# Mutations in an antibody Fv designed against the endodeoxyribonuclease RusA

Target, crossover junction endodeoxyribonuclease RusA (unclassified Caudoviricetes): MSSYKFTLPYPPSINGYWRTFRNRQIISKRGRDYVKSVGSEMLSLGLHSENIDYPVNFRMVINPPTLRSYDVDNFTKGVFDALSKCGFWVDDSQVQKLTVIKGEKVKGGNVEIVVDKSDF

Starting Fv: VH: EVQLVQSGAEVKKPGASVKVSCKASGYTFTEYAIHWVRQAPGQGLEWIGGIIVHNGKTKYRRKFQGRVTMTADTSTSTVYMELSSLRSEDTAVYYCTRWQSDEPGELKQYWGQGTLVTVSS VL: DVQVTQSPSSLSASVGDRVTITCRSSQSLSRGDIFTYLSWYLHKPGKAPQLLIYGGSNRASGVPDRFSGSGSGTDFTLTISSLQPEDFATYYCLQLLNTPWTFGQGTKVEIK

A model of the two together, with the target as the first chain:
């Protein structure tokens, strides 16, 4: 079975990733910087051109940079958008199962990701 | 220090095979992909293919499909590129390379020293 | 496959000149409005290629300020603002949008 394991930088929260301009959601500067970081990381892994087009299961462990309280579901959309923009997959609608787990504090923070082909 | 050290120059006859090694050190071998690029005399750069070390997945340029095999040996931190059914136009310097993102907006590359493969009658 | 074509194939210039090289892609190298899969390399005989620009416009670590990249979509430009003796080399663009990754045919910059 094909399996992808990799670590990405800690994403901005959903409120930090997007902003509203003239009744539209657009990517913020923090969101743009995150996409660039993900793109560089995925390029170094050789994964930016995978263009996965089949259903997947997605697992993410969030390792926050501080002990501040956070909602486990605030970081997924930013990661999904960055992975779509860098070309890892065609579209995040391919995700059939999503598992997100709070991890431990890590300096600078990160997210640990596993992507498997879904039997679905 | 990150280093990629390639095997030495090779002289081959048409129809033979060559296997070039690329030994990595100074980093966690399984965390990066390794790509191969060549330059024939008087020609431009040409991407041959790459290997994702942690799962052994490969991608090859179509013109090399069926003639090239890339493998990784994690026990020796070494990637191999084998090219079969050699032709005179395969005479080139072959490079292995690895990319690294150190910080947002920064990218480094590490290159092997190159391996000259000469195919002559 | 994605093809990239450079112009000119060669040029002659003097130290201090401003040099401009273009790269045109058969399809857009932008994914979204942020990320661009176009890189520029410098290559001298006997040496490994050197990355100059990635993401269309970002200088690689250790690359001098005189090198800049611009453009988006299908049209890209590498500019050397004041040519130095060490800049006489062959320059390549590389598309990284989709495999096979393809280099342009190269632009040789020669001393006048």
């Amino acid at each position: 079975m094909s399996s992808y394991k990799f670590t990405l930088p800690y994403p901005p929260s959903i409120n930090g990733y997007w902003r509203t301009f003239r009744n539209r959601q657009i990517i913020s500067k923090r969101g743009r910087d995150y996409v660039k970081s993900v793109g560089s990381e995925m390029l170094s892994l050789g994964l930016h051109s995978e263009n996965i087009d089949y259903p997947v299961n997605f697992r993410m462990v969030i390792n926050p940079p501080t002990l501040r309280s956070y909602d486990v579901d605030n970081f997924t959309k930013g990661v999904f958008d960055a992975l779509s923009k860098c070309g890892f997959w065609v579209d995040d609608s391919q995700v059939q199962k999503l598992t997100v787990i709070k991890g431990e504090k890590v300096k600078g923070g990160n997210v640990e990701i596993v992507v498997d082909k879904s039997d679905f | 220090e990150v280093q990629l050290v390639q095997s030495g120059a090779e002289v081959k006859k048409p129809g033979a095979s060559v296997k070039v090694s690329c030994k990595a050190s100074g980093y966690t071998f399984t965390e990066y992909a390794i790509h191969w690029v060549r330059q024939a005399p008087g020609q431009g750069l040409e991407w041959i293919g790459g290997i994702i070390v942690h799962n052994g997945k490969t991608k090859y340029r179509r013109k090399f499909q069926g003639r090239v095999t890339m493998t990784a040996d994690t026990s020796t931190s070494t990637v191999y590129m084998e090219l079969s059914s050699l032709r005179s136009e395969d005479t080139a310097v072959y490079y292995c390379t690895r990319w690294q993102s150190d910080e947002p907006g920064e990218l480094k590359q590490y290159w092997g020293q190159g391996t000259l493969v000469t195919v002559s009658s | 496959d994605v093809q990239v074509t450079q112009s000119p194939s060669s040029l002659s210039a003097s130290v201090g000149d401003r040099v401009t090289i273009t790269c045109r892609s058969s399809q857009s190298l932008s994914r979204g409005d942020i990320f661009t899969y176009l890189s520029w390399y410098l290559h001298k005989p006997g040496k490994a290629p050197q990355l100059l620009i990635y993401g269309g416009s970002n200088r690689a670590s250790g690359v001098p300020d005189r090198f800049s990249g611009s453009g988006s979509g299908t049209d890209f430009t590498l500019t050397i603002s004041s040519l130095q003796p060490e800049d006489f080399a062959t320059y390549y663009c590389l598309q990284l949008l989709n495999t096979p990754w393809t280099f342009g045919q190269g632009t040789k910059v020669e001393i006048k």

The site centred on the target helix bearing S40, L43 and S44 and the following loop, G46 to N51. VH also reached the target's N-terminal segment, and VL reached target K85 to G87. Numbering is sequential along each chain, and antibody residues are marked VH or VL. All structures and outcomes were computed, and none was measured experimentally.

## 1. VH I52→L/S101→D and VL R31→K/L96→V

This variant was predicted to be a worse binder than the starting design and was dropped. VL R31 had hydrogen-bonded to target N51 and lain against K85, C86 and G87, whereas lysine only grazed them. VL V96 lacked the earlier backbone bond to target S49. VH L52 added contact with target L45 and VH D101 bonded to target S40, but these gains apparently fell short of the losses.

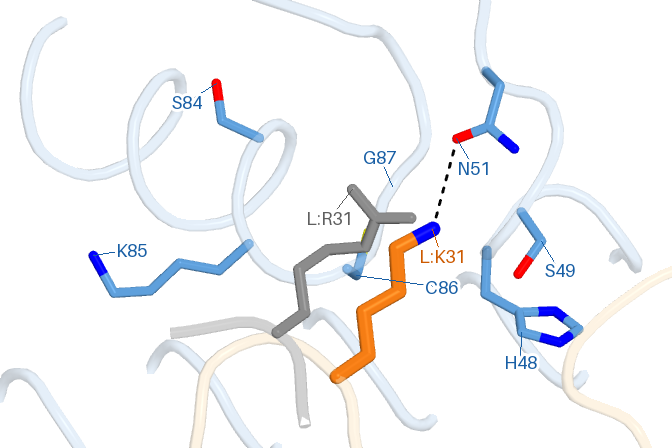
VL R31→K near target N51 and K85 to G87, with the old side chain gray, the new one orange and target residues blue. Here and below, any dashes link polar atoms that lie close in one sampled model; some don't hold up in repeat predictions, and the text doesn't count them.

## 2. VL I34→L

With this mutation present, the modelled hold on the target tightened, giving a new best design so far. In CDR-L1, leucine kept isoleucine's contacts with target R32 and V35 but gave up I27 and K36. Nearby, VL F35 gained packing against target K85 and C86, and VL R31 bonded to the target H48 backbone, although VL L97 lost its bond to target S49. Moving the side-chain branch away from the backbone may have let the loop settle more favorably.

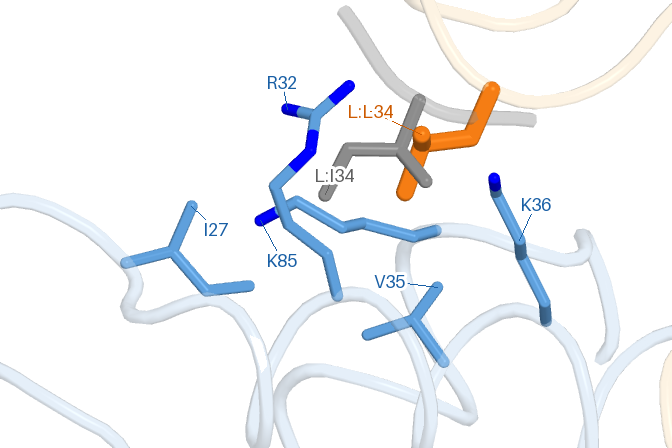
VL I34→L beside target I27, R32, V35 and K36.

## 3. VH I52→L and VL R31→K/F35→R/L96→V

Against the best design so far, this variant was computed to be far worse and was discarded. It could not be placed reliably on the target, so its contacts were unknown. VL F35 had rested against target V35, K36, G39, K85 and C86. An arginine near those lysines may have been repelled, compounding the loss of VL R31.

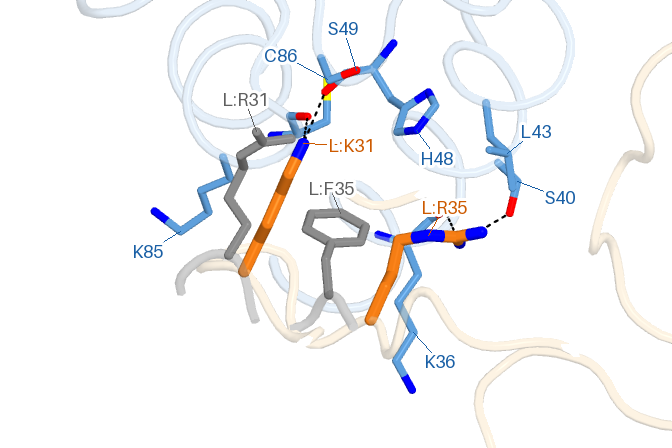
VL R31→K/F35→R near target K36, H48, K85 and C86.

## 4. VL G32→A

Predicted affinity declined from the best design so far, and the variant was set aside. Glycine had made no stable target contact, whereas alanine touched target K85. VL L97 regained its backbone bond to target S49, while VL R31 lost its bond to target N51. These mixed changes did not clearly explain the decline.

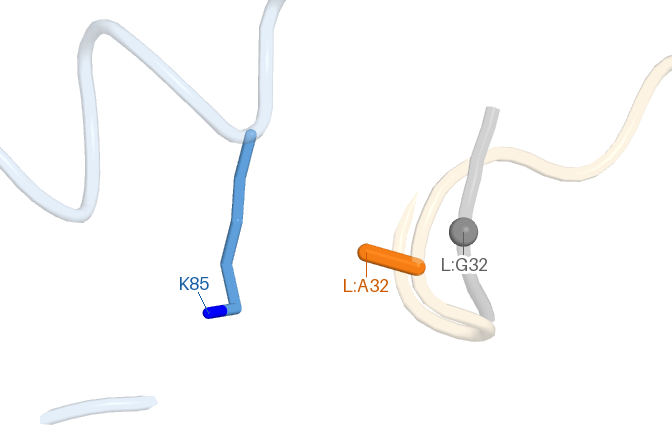
VL G32→A beside target K85.

## 5. VH Y32→F/N55→S/Q100→P and VL R31→G

These mutations appeared to hurt predicted binding severely and were not kept. No dependable complex emerged. Glycine removed the VL R31 side chain, which had bonded to target N51 and the H48 and C86 backbones. VH N55 had bonded to the target S3 backbone, VH Y32 had packed against target S44, and VH Q100 had grazed the same serine. Proline may also have distorted CDR-H3, but the effects could not be separated.

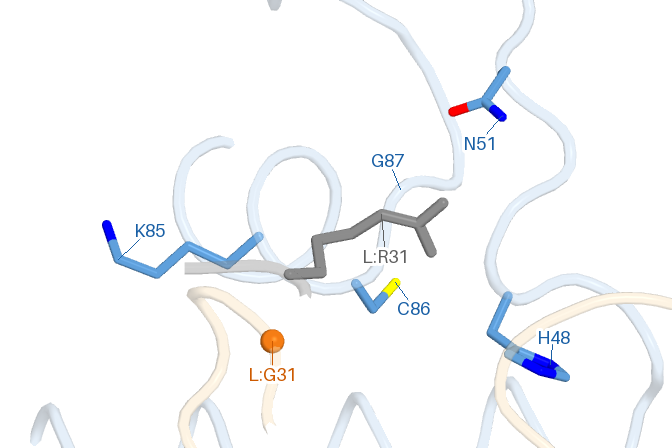
VL R31→G near target H48, N51 and K85 to G87.

## 6. VH K57→H/L107→S and VL L34→Q/T99→N

The variant was modelled as a far worse binder than the best design so far, had no credible bound position, and was rejected. VH K57 had bonded to target Y4 and formed a salt bridge with E50, which a shorter, mostly neutral histidine would struggle to keep. Polar residues also replaced VH L107, against target L43, and VL L34, against target R32 and V35, plausibly weakening nonpolar packing. VL T99 had only brushed target S49.

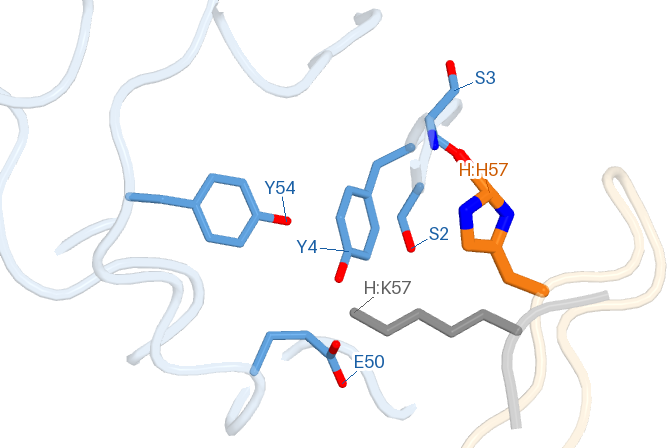
VH K57→H near target S3, Y4 and E50.

## 7. VH S101→R

With arginine here, the predicted hold stayed about level with the best design so far, and serine was retained. Arginine preserved the packing against target S40 and added a salt bridge to E41. However, VH H54 lost packing against target K5, and VH P104 against target S37. The new charge pair may have been offset by such losses or by the cost of shedding water.

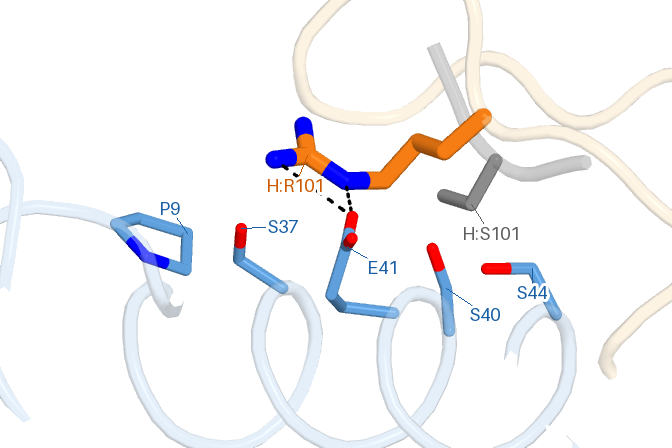
VH S101→R beside target S37, S40, E41 and S44.

## 8. VH H54→F/K57→N/L107→I

The computed comparison with the best design so far came out worse, and the variant was dropped. VH F54 still lay against target K5 but lacked histidine's hydrogen bond to its backbone. VH N57 lost the salt bridge to target E50 and scarcely reached Y4. VH I107 did not maintain contact with target L43, which also lost packing from VH W99. Both polar and nonpolar losses could have contributed.

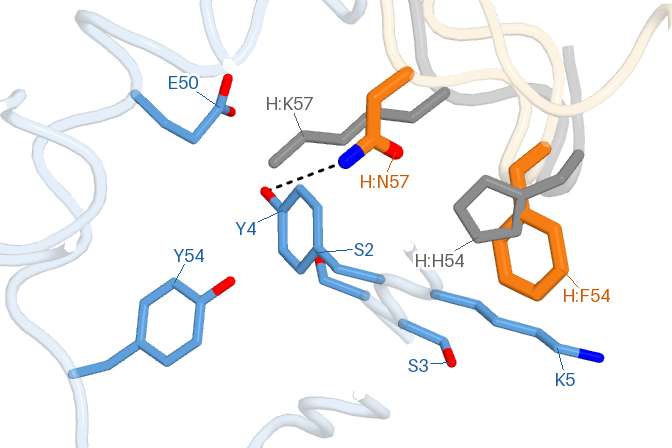
VH H54→F/K57→N near target Y4, K5 and E50.

## 9. VL R31→H/Y37→L/N98→L

Predicted affinity fell far below that of the best design so far, and the variant, which gave no trustworthy complex, was discarded. VL R31 and VL N98 had both bonded to target N51, while VL Y37 had packed against target H48 and bonded to the C86 backbone. Leucine side chains cannot form hydrogen bonds and histidine lacks arginine's reach, so this polar network probably came apart.

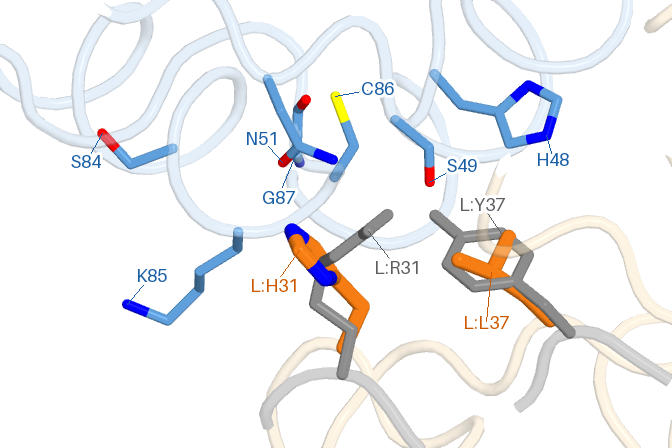
VL R31→H/Y37→L near target H48, N51 and C86.

## 10. VH I34→T and VL G32→A/G56→A/N58→D

This set appeared to help predicted binding and became the best design so far. None of the replaced residues had contacted the target steadily. VL A32 now met target K85, and VL D58 grazed target K36, perhaps offering charge attraction. VH T34 and VL A56 made no stable contact.

Elsewhere, VH L107 gained contact with target S40, and VL R31 and VL L97 bonded to target S49, with the arginine releasing the target H48 backbone. Since VL G32→A alone had been unfavorable, the gain presumably depended on one or more accompanying mutations.

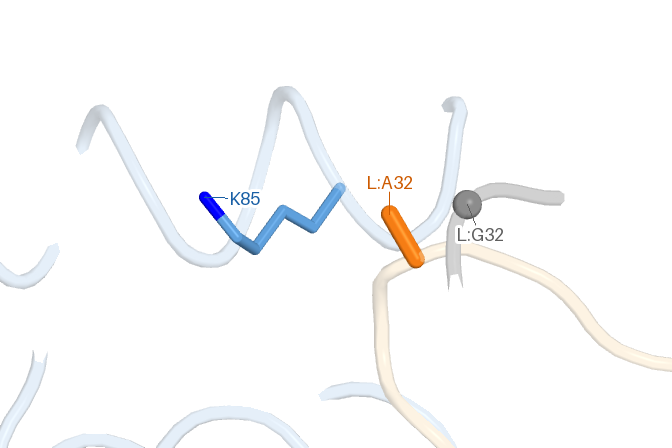
VL G32→A next to target K85.

## 11. VH W99→F/E103→P and VL N98→E

This variant was predicted to be a better binder than the best design so far and replaced it. The smaller ring of VH F99 preserved packing against target L43 and S44. VH P103, like the glutamate before it, made no steady contact, but VH S101 and the VH G105 backbone gained hydrogen bonds to target S40. A smaller aromatic or a stiffer loop may have seated CDR-H3 better on the helix. VL E98 lost asparagine's bond to target S49 and only skimmed S49 and N51.

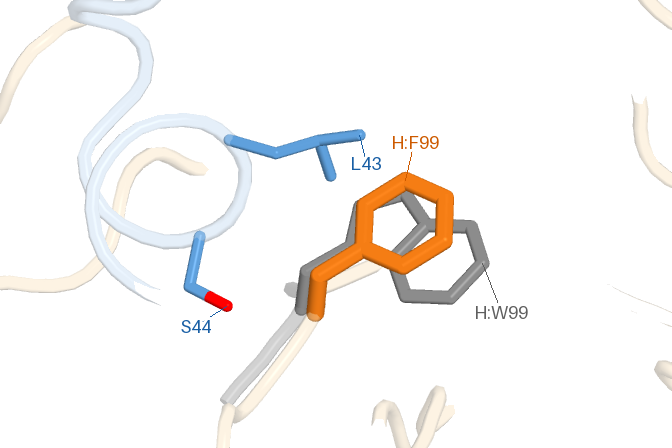
VH W99→F beside target L43 and S44.

## 12. VH A33→S/K57→Y/P104→Q and VL R31→V

With these mutations, the modelled hold loosened relative to the best design so far, and none was kept. VH Y57 lost lysine's links to target Y4 and E50, and VL V31 retained only target K85 among arginine's partners. VH Q104 remained marginal, near target S37. VH S33 added a bond to the target S44 backbone and VH Y32 engaged target E41, apparently without making up the difference.

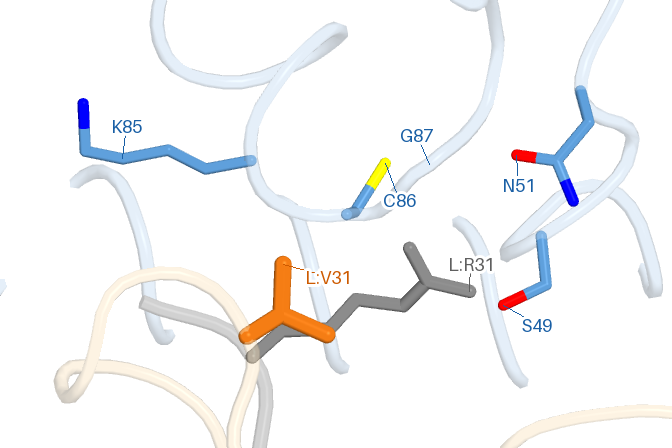
VL R31→V near target S49 and K85 to G87.

## 13. VL E98→N

This reversion was computed to be roughly equivalent to the best design so far, and glutamate stayed. Either residue made only glancing contact with target S49 and N51. The result suggested that the gain in variant 11 had come from one or both of its VH mutations.

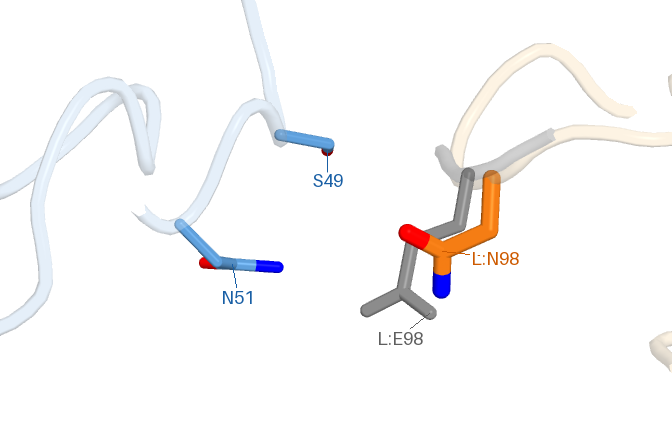
VL E98→N beside target S49 and N51.

## 14. VL T99→S

This mutation seemed not to matter for predicted binding, and the best design so far was unchanged. Neither threonine nor serine contacted the target steadily, consistent with a dispensable methyl group at this CDR-L3 position.

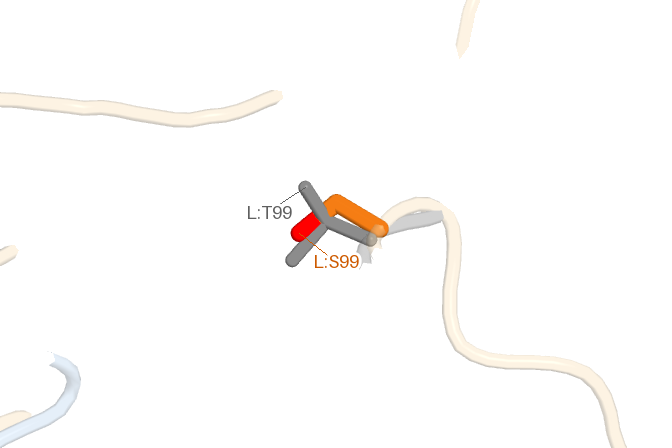
VL T99→S, with no target residue close enough to be drawn.

## Final design and interface preferences

Variant 11 was the overall best and was predicted to bind far better than the start. It carried VH I34→T/W99→F/E103→P and VL G32→A/I34→L/G56→A/N58→D/N98→E.

Final Fv: VH: EVQLVQSGAEVKKPGASVKVSCKASGYTFTEYATHWVRQAPGQGLEWIGGIIVHNGKTKYRRKFQGRVTMTADTSTSTVYMELSSLRSEDTAVYYCTRFQSDPPGELKQYWGQGTLVTVSS VL: DVQVTQSPSSLSASVGDRVTITCRSSQSLSRADLFTYLSWYLHKPGKAPQLLIYGASDRASGVPDRFSGSGSGTDFTLTISSLQPEDFATYYCLQLLETPWTFGQGTKVEIK

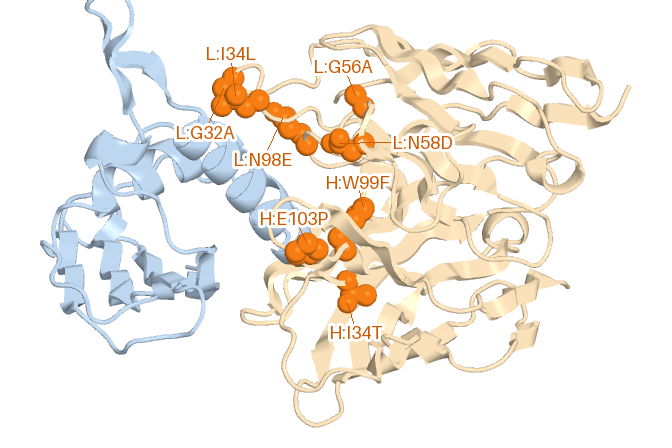
The final complex, with the target pale blue, the binder pale orange and side chains that differ from the start as orange spheres.

The predictions favored aromatic and aliphatic side chains around target L43 and H48, supplied by VH F99 and L107 and by VL F35, Y37, L96 and W101. Hydrogen bonds surrounded this patch, from VH A33, S101 and G105 to the target helix and from the VL L96 and L97 backbones to the following loop. At VL 34, facing target R32 and V35, leucine was preferred to isoleucine.

On the flanks, the predictions favored long basic residues: lysine at VH 57 for target Y4 and E50, supported by VH K59, and arginine at VL 31 for target S49 and K85 to G87. Polar VH H54 and N55 bonded to the target's N-terminal backbone. Every variant replacing VH K57, VH L107 or VL R31 fared worse, although each carried other mutations too.

The predictions therefore argued against shortening or neutralizing these basic residues and against placing polar or charged groups at the nonpolar contacts. An added contact or salt bridge did not by itself ensure a gain, and the favored variants kept those anchors while adjusting the loops around them.